# Designing a nanobody against head decoration protein

The target is head decoration protein: MANVFGTGLEVLHNLDYDAISITVDASTAGTVTENGRKILKAGTILKGVDGSIFNDRDQLATQTTGASGDVDGILLSDIDLTDGNATAALVYRGTVRADRLPAGNAPANVQTKLKHIQFVNGI

The starting nanobody, numbered sequentially along its chain: QVQLQESGGGLVQAGGSLRLSCTTSGFTSSNYAISWFRQAPGEEREFVGAIYAKTGAADYADSVKGRFTISRDNAKNTFYLQMNSLKTEDTAVYYCAKDEGLNADSDDSIYDYWGQGTQVTVSS

In silico complex, binder last:
């Protein structure tokens, strides 16, 4: 039985957040292999494949670096994409620990685009 | 001292493929982003795509999406731009670039380090 390890790896500073349900495109970049499974890690920066997810909620979501275009939110929890697209929670408001994101920080352009998320570093 | 060096440019027929390399050195952290830009004669520099070294997360400009892929070989400190289905419009000098931190942005003014560039010419 696999254990769920959320402590110390959680990207939220506290439980005061808002999220929406979205479907993540299994072809997204930025996945890692864990125990033979294709995993997209919590804290991955997300957008819609065809522009902002908030303009068309039925489109798939995908990872982004924030380099160009929209940035819509942060993946709340690890998801398994091995067998195809997966439903996930996209956090669009809250307090996020930038140093705990998979990239190890939240780039300035991402922070500017995610206007309803306060990013904090360290303790 | 941080250095970026592009290689692999050349002449290729439309519809063909070419792979560029960006070799990096002088970095003290494994946590950074590499961005690719291109500039055709008489044009402004155009964002092509970016990748985070640590996670492999990547983005692409709409004009190259689906045709270009950025990858990495962390053991060689090298990033690759695989260009497929090349068009004459892809003719340009291609550059890799890095800021001091982890930023990747289509705004070319944020980058602190640039390679010398490599010429790609796509003939019809």
């Amino acid at each position: 039985m696999a254990n769920v390890f959320g402590t110390g790896l959680e990207v939220l500073h506290n439980l005061d957040y808002d999220a929406i349900s979205i479907t993540v495109d299994a072809s997204t970049a930025g996945t890692v292999t864990e125990n033979g499974r294709k995993i997209l890690k919590a804290g991955t920066i997300l957008k819609g494949v065809d522009g902002s997810i908030f303009n068309d909620r039925d489109q798939l979501a995908t990872q982004t670096t924030g380099a160009s275009g929209d940035v819509d939110g942060i993946l709340l929890s690890d998801i398994d994409l091995t067998d195809g697209n997966a439903t996930a929670a996209l956090v669009y408001r809250g307090t996020v620990r930038a140093d705990r994101l998979p990239a190890g920080n939240a780039p300035a352009n991402v922070q500017t685009k995610l206007k309803h998320i306060q990013f904090v570093n360290g303790i | 001292q941080v250095q970026l060096q592009e290689s692999g440019g050349g002449l290729v027929q439309a519809g063909g493929s070419l792979r560029l390399s960006c070799t990096t050195s002088g970095f003290t952290s494994s946590n950074y982003a590499i961005s690719w830009f291109r500039q055709a004669p008489g044009e402004e520099r155009e964002f092509v795509g970016a990748i985070y070294a640590k996670t492999g997360a990547a983005d692409y400009a709409d004009s190259v999406k689906g045709r270009f892929t950025i990858s990495r070989d962390n053991a060689k400190n090298t990033f690759y731009l695989q260009m497929n289905s090349l068009k004459t419009e892809d003719t340009a000098v291609y550059y890799c670039a890095k800021d001091e931190g982890l930023n990747a942005d289509s705004d070319d003014s944020i980058y602190d380090y640039w390679g010398q560039g490599t010429q790609v010419t796509v003939s019809s």

All structures and outcomes here are computed predictions, not laboratory measurements.

## Trial 1

The predicted binding verdict for L to G at position 102 is steady. This CDR3 leucine rests against target A103, whereas glycine makes no lasting contact. Binder Y52 also loses contacts, but binder N103 now meets target P107, which may compensate. The starting design remains the parent sequence.

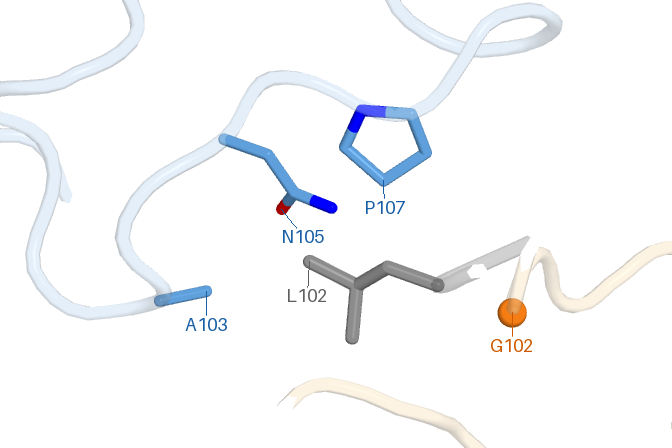
L to G at position 102, with the old side chain gray, the new residue orange, and target A103, N105 and P107 blue. Each close-up shows one of several predicted models, with close polar atoms joined by dashes; the text goes by what most predictions agree on, which may be fewer bonds.

## Trial 2

Computed against the parent sequence, N to D at position 31 with A to V at position 104 leaves binding flat. In CDR1, position 31 loses its hydrogen bond to the target A103 backbone. In CDR3, valine keeps a backbone hydrogen bond to target N109 and adds packing against T65 and A67. Elsewhere, binder D59 loses its salt bridge to target K47. Gains and losses may cancel, and neither substitution is kept.

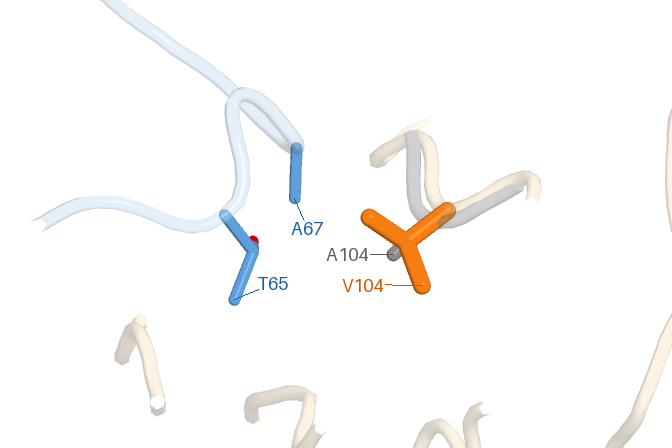
A to V at position 104, with target T65 and A67.

## Trial 3

When N to W at position 103 is introduced, the modelled complex is weaker. The CDR3 asparagine hydrogen-bonds to the backbone of A108 in a target helix. Tryptophan may be too bulky there, though the variant cannot be placed reliably. The asparagine stays.

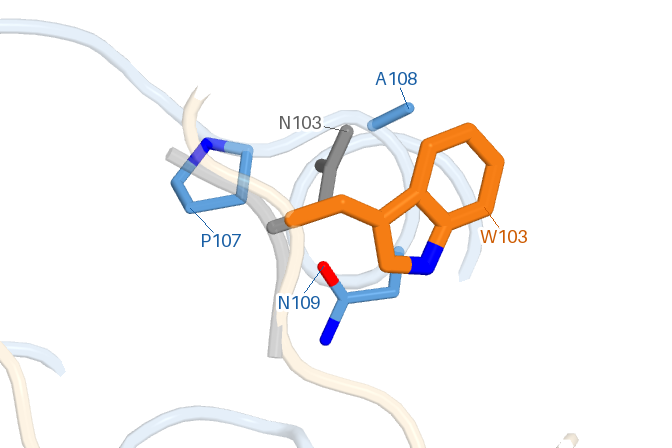
N to W at position 103, with target P107, A108 and N109.

## Trial 4

As far as predicted binding goes, Y to I at position 52 is beneficial. The CDR2 tyrosine contacts target T65 and A103 and hydrogen-bonds to the T65 backbone. Isoleucine keeps only the T65 packing, but binder K54 now reaches target A103, binder L102 meets target P107, and binder A104 forms a backbone hydrogen bond with target A67. The smaller side chain may let the surrounding loops settle closer. I52 joins the parent sequence.

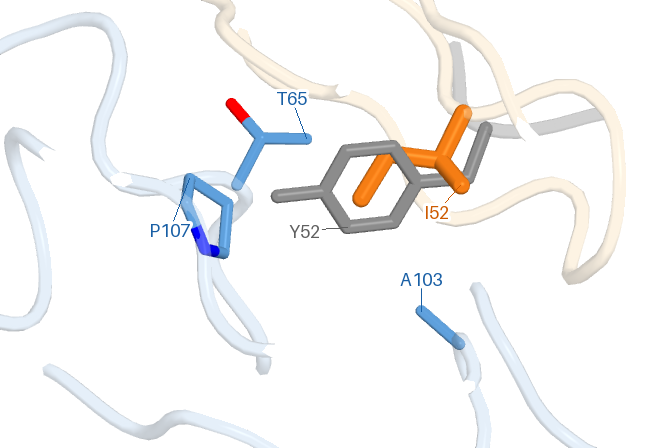
Y to I at position 52, with target T65, A103 and P107.

## Trial 5

Swap A to S at position 50 and the nanobody is expected to bind much like the parent sequence. The CDR2 alanine only grazes target T65 and A67, while serine hydrogen-bonds to T65. That bond may just repay the cost of taking a hydroxyl out of water. The parent sequence is unchanged.

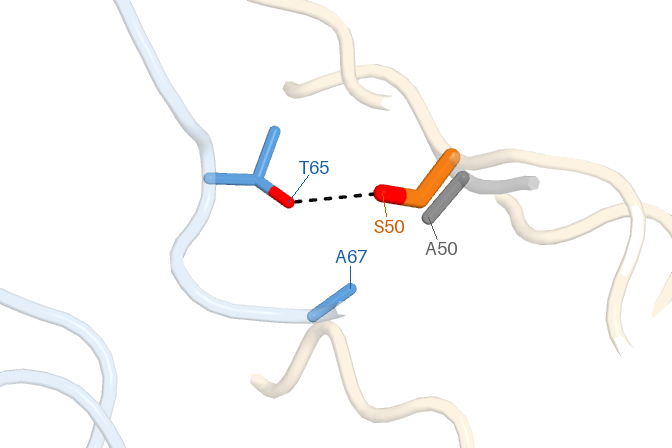
A to S at position 50, with target T65 and A67.

## Trial 6

K to V at position 54 with T to V at position 55 is predicted to be neutral for binding. Both CDR2 positions still touch target A103, and position 55 still touches P102, suggesting that this packing needs neither charge nor hydroxyl. Binder L102 loses contact with target P107. The pair is not kept.

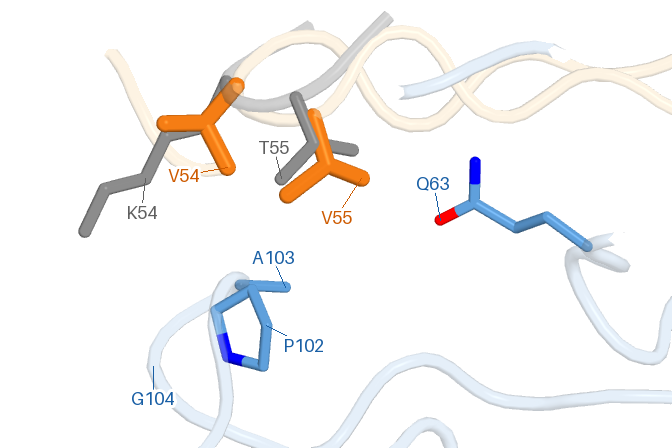
K to V at position 54 and T to V at position 55, with target Q63, P102, A103 and G104.

## Trial 7

For N to H at position 31, the computed binding verdict is steady. Histidine can donate a hydrogen bond as asparagine does, and it preserves the one to the target A103 backbone. Binder N103 loses its bond to target A108 at no apparent cost. The parent sequence stands.

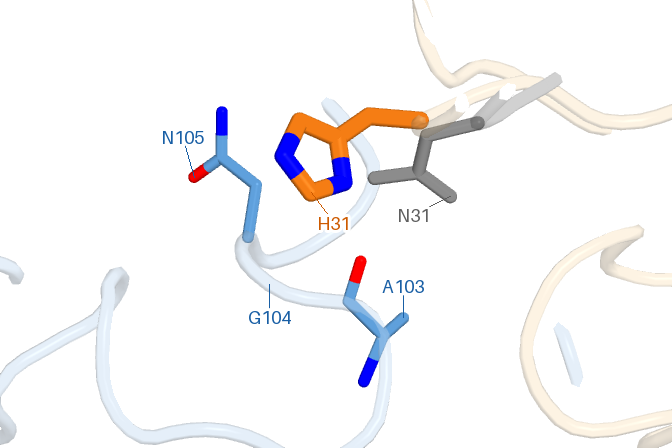
N to H at position 31, with target A103, G104 and N105.

## Trial 8

Computed against the parent sequence, E to K at position 100 is positive for binding. Neither residue makes a stable target contact from this CDR3 position, and binder N103 loses its hydrogen bond to target A108, so the contacts do not explain the gain. The charge reversal might act through longer-range electrostatics or loop shape. K100 is carried forward.

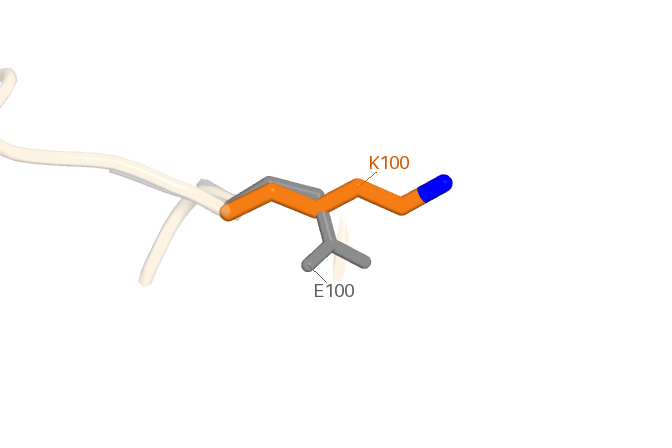
E to K at position 100, with no target residue close enough to draw.

## Trial 9

When N to Y at position 103 is introduced, the predicted complex is far weaker, with no dependable binding orientation. By now the asparagine only brushes target P107, A108 and N109. Since tryptophan also fares poorly, aromatic bulk seems a likelier cause than a lost hydrogen bond. The substitution is dropped.

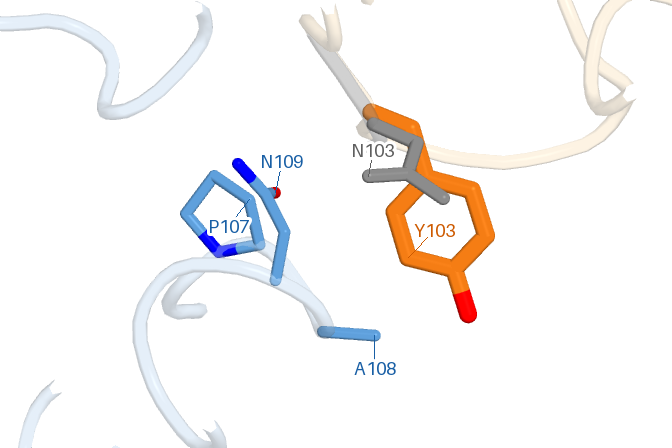
N to Y at position 103, with target P107, A108 and N109.

## Trial 10

For modelled binding, A to L at position 50 with K to F at position 54 is strongly detrimental. In the parent sequence, A50 lies near target T65 and A67, and K54 rests on target A103. The variant has no trustworthy placement. Either larger side chain could crowd the interface, but their effects cannot be separated. Both are discarded.

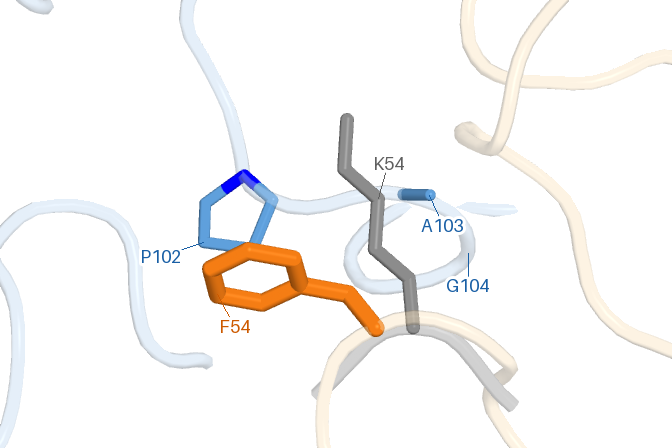
K to F at position 54, with target P102, A103 and G104.

## Trial 11

Swap K to G at position 54 and the nanobody ends up a weaker predicted binder. Glycine loses the packing against target A103 that both lysine and valine supply, suggesting that side-chain carbons matter here. K54 stays.

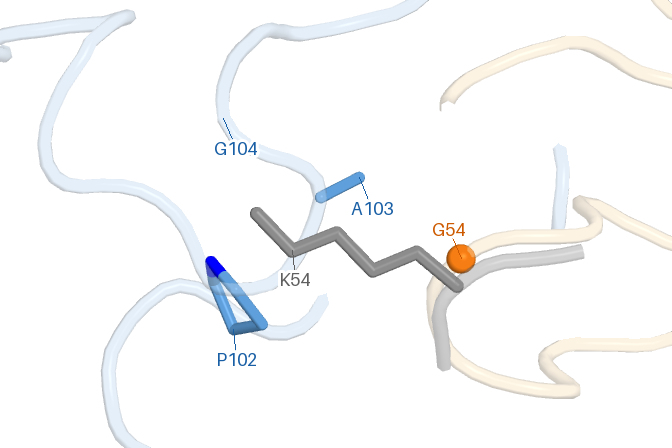
K to G at position 54, with target P102, A103 and G104.

## Trial 12

Relative to the parent sequence, D to E at position 105 is expected to be detrimental to binding. The CDR3 aspartate skims target A67 and N109, while the longer glutamate hydrogen-bonds to N109. The contacts do not account for the decline, and an extra hydrogen bond evidently guarantees nothing. D105 is retained.

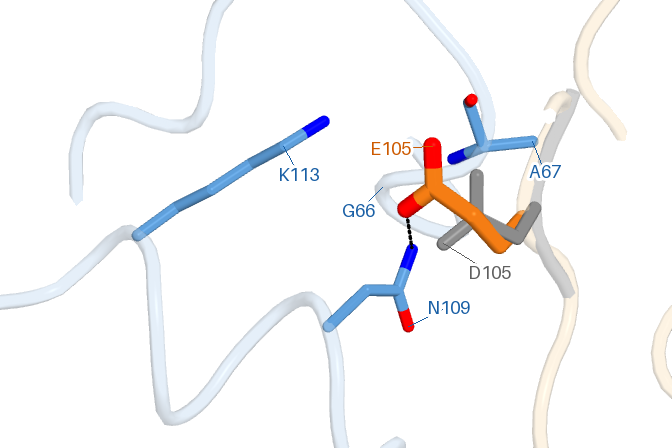
D to E at position 105, with target G66, A67, N109 and K113.

## Trial 13

With L to W at position 102, predicted binding worsens. Leucine lies against target N105 and P107, and tryptophan extends that footprint to A103 and A106. Fitting the large ring may carry a cost that the contacts do not reveal. The leucine stays.

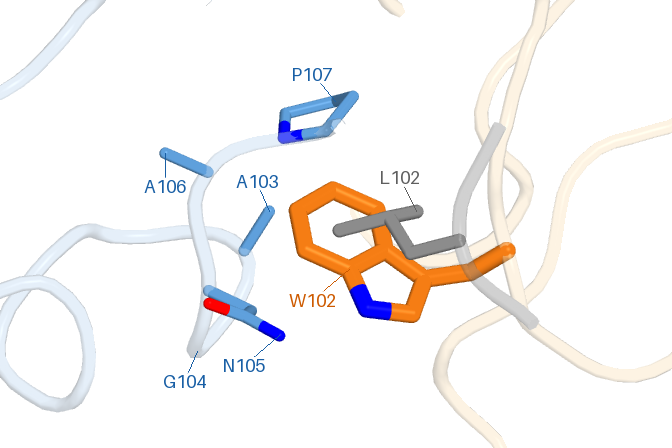
L to W at position 102, with target A103 through P107.

## Trial 14

Computed together, A to V at position 57 and L to G at position 102 are strongly negative for binding. No reliable complex emerges. Valine may crowd target G30, Q63 and T65, which the CDR2 alanine lightly touches, while glycine removes the side chain that meets target N105 and P107. Glycine is neutral in trial 1, but in a different parent sequence, so valine cannot take sole blame. Neither is kept.

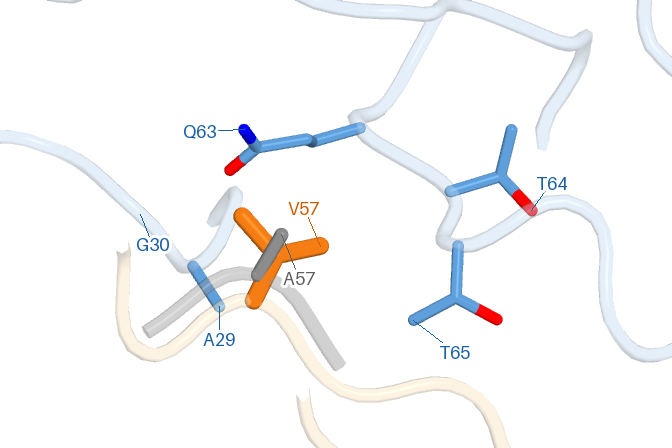
A to V at position 57, with target A29, G30, Q63, T64 and T65.

## Trial 15

When N to H at position 31 and A to S at position 50 are introduced, the predicted complex is far tighter. H31 trades the bond to target A103 for packing against G104, a hydrogen bond to the G104 backbone, and another from its own backbone to target N105. S50 both hydrogen-bonds to and presses against target T65.

The binder also shifts. Its I52, A57 and D99 gain packing with target A103, Q63 and P107 respectively, while its T55, A58 and D59 give up some contacts. Each substitution alone is neutral before K100 is present, so they may cooperate with each other or depend on K100. Both enter the parent sequence.

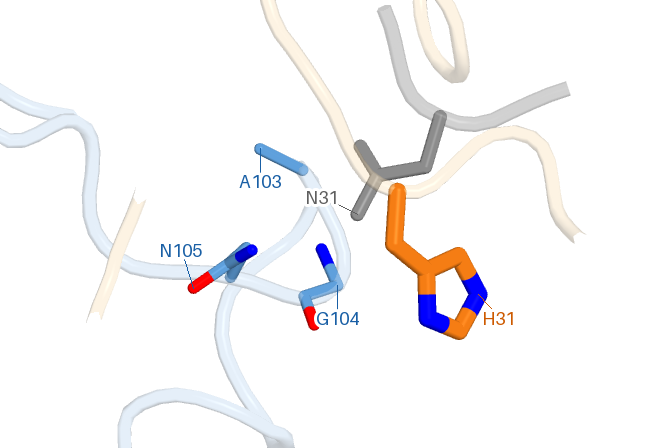
N to H at position 31, with target A103, G104 and N105.

## Trial 16

As far as computed binding goes, S to F at position 35 with Y to N at position 111 is strongly detrimental. In the parent sequence, CDR1's S35 just reaches target A67, and CDR3's Y111 hydrogen-bonds to target N109. Phenylalanine may not fit, or asparagine may be too short for that bond, but the variant's placement is too uncertain to tell. Both are dropped.

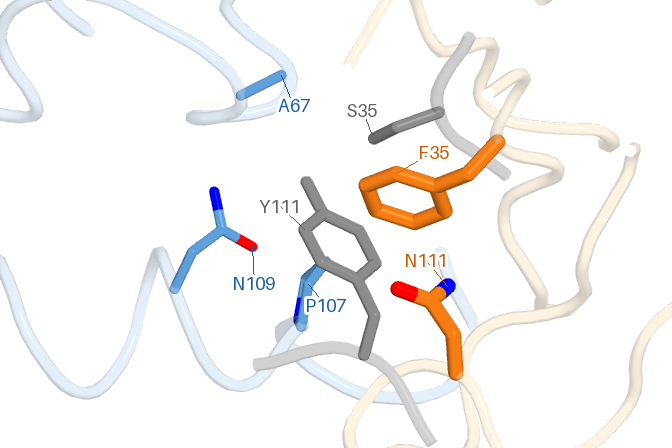
S to F at position 35 and Y to N at position 111, with target A67, P107 and N109.

## What the predictions favor

The best design carries H31, S50, I52 and K100 and is predicted to bind far better than the start: QVQLQESGGGLVQAGGSLRLSCTTSGFTSSHYAISWFRQAPGEEREFVGSIIAKTGAADYADSVKGRFTISRDNAKNTFYLQMNSLKTEDTAVYYCAKDKGLNADSDDSIYDYWGQGTQVTVSS

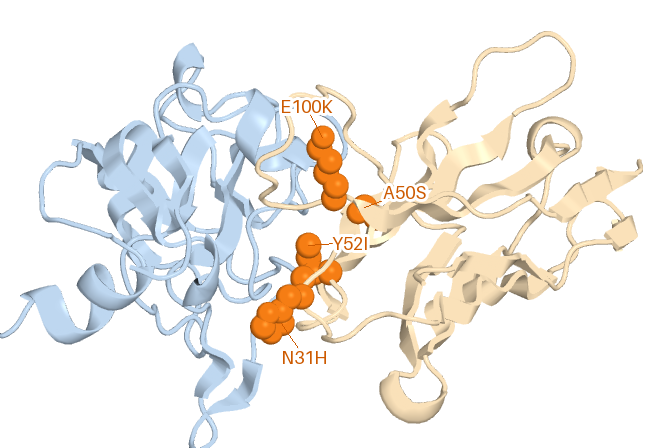
The final complex, with the target pale blue, the binder pale orange, and the substituted side chains as orange spheres.

The predictions favor a binder that grips two target loops and an adjoining helix. Binder F47, S50, I52 and D59 hold the T64 to S68 loop, combining hydrophobic packing with polar partners for its threonines. Along the target's P102 to P107 loop, the favored pattern is a hydrogen-bonding histidine at binder position 31 (alongside S50), a compact hydrophobe at 52, and aliphatic packing at 54 and 55.

In CDR3, D99 and Y111 hydrogen-bond to the target helix at N109, and I110 packs beside them. Binder L102 bonds through its backbone to target N105 and A106 while contacting F119, V120 and N121. Lysine is preferred over glutamate at position 100.

The predictions disfavor large aromatics at binder positions 102 and 103, glycine at 54 and glutamate at 105. Added bulk at 35, 50 and 57 also looks risky, though that evidence comes only from paired substitutions.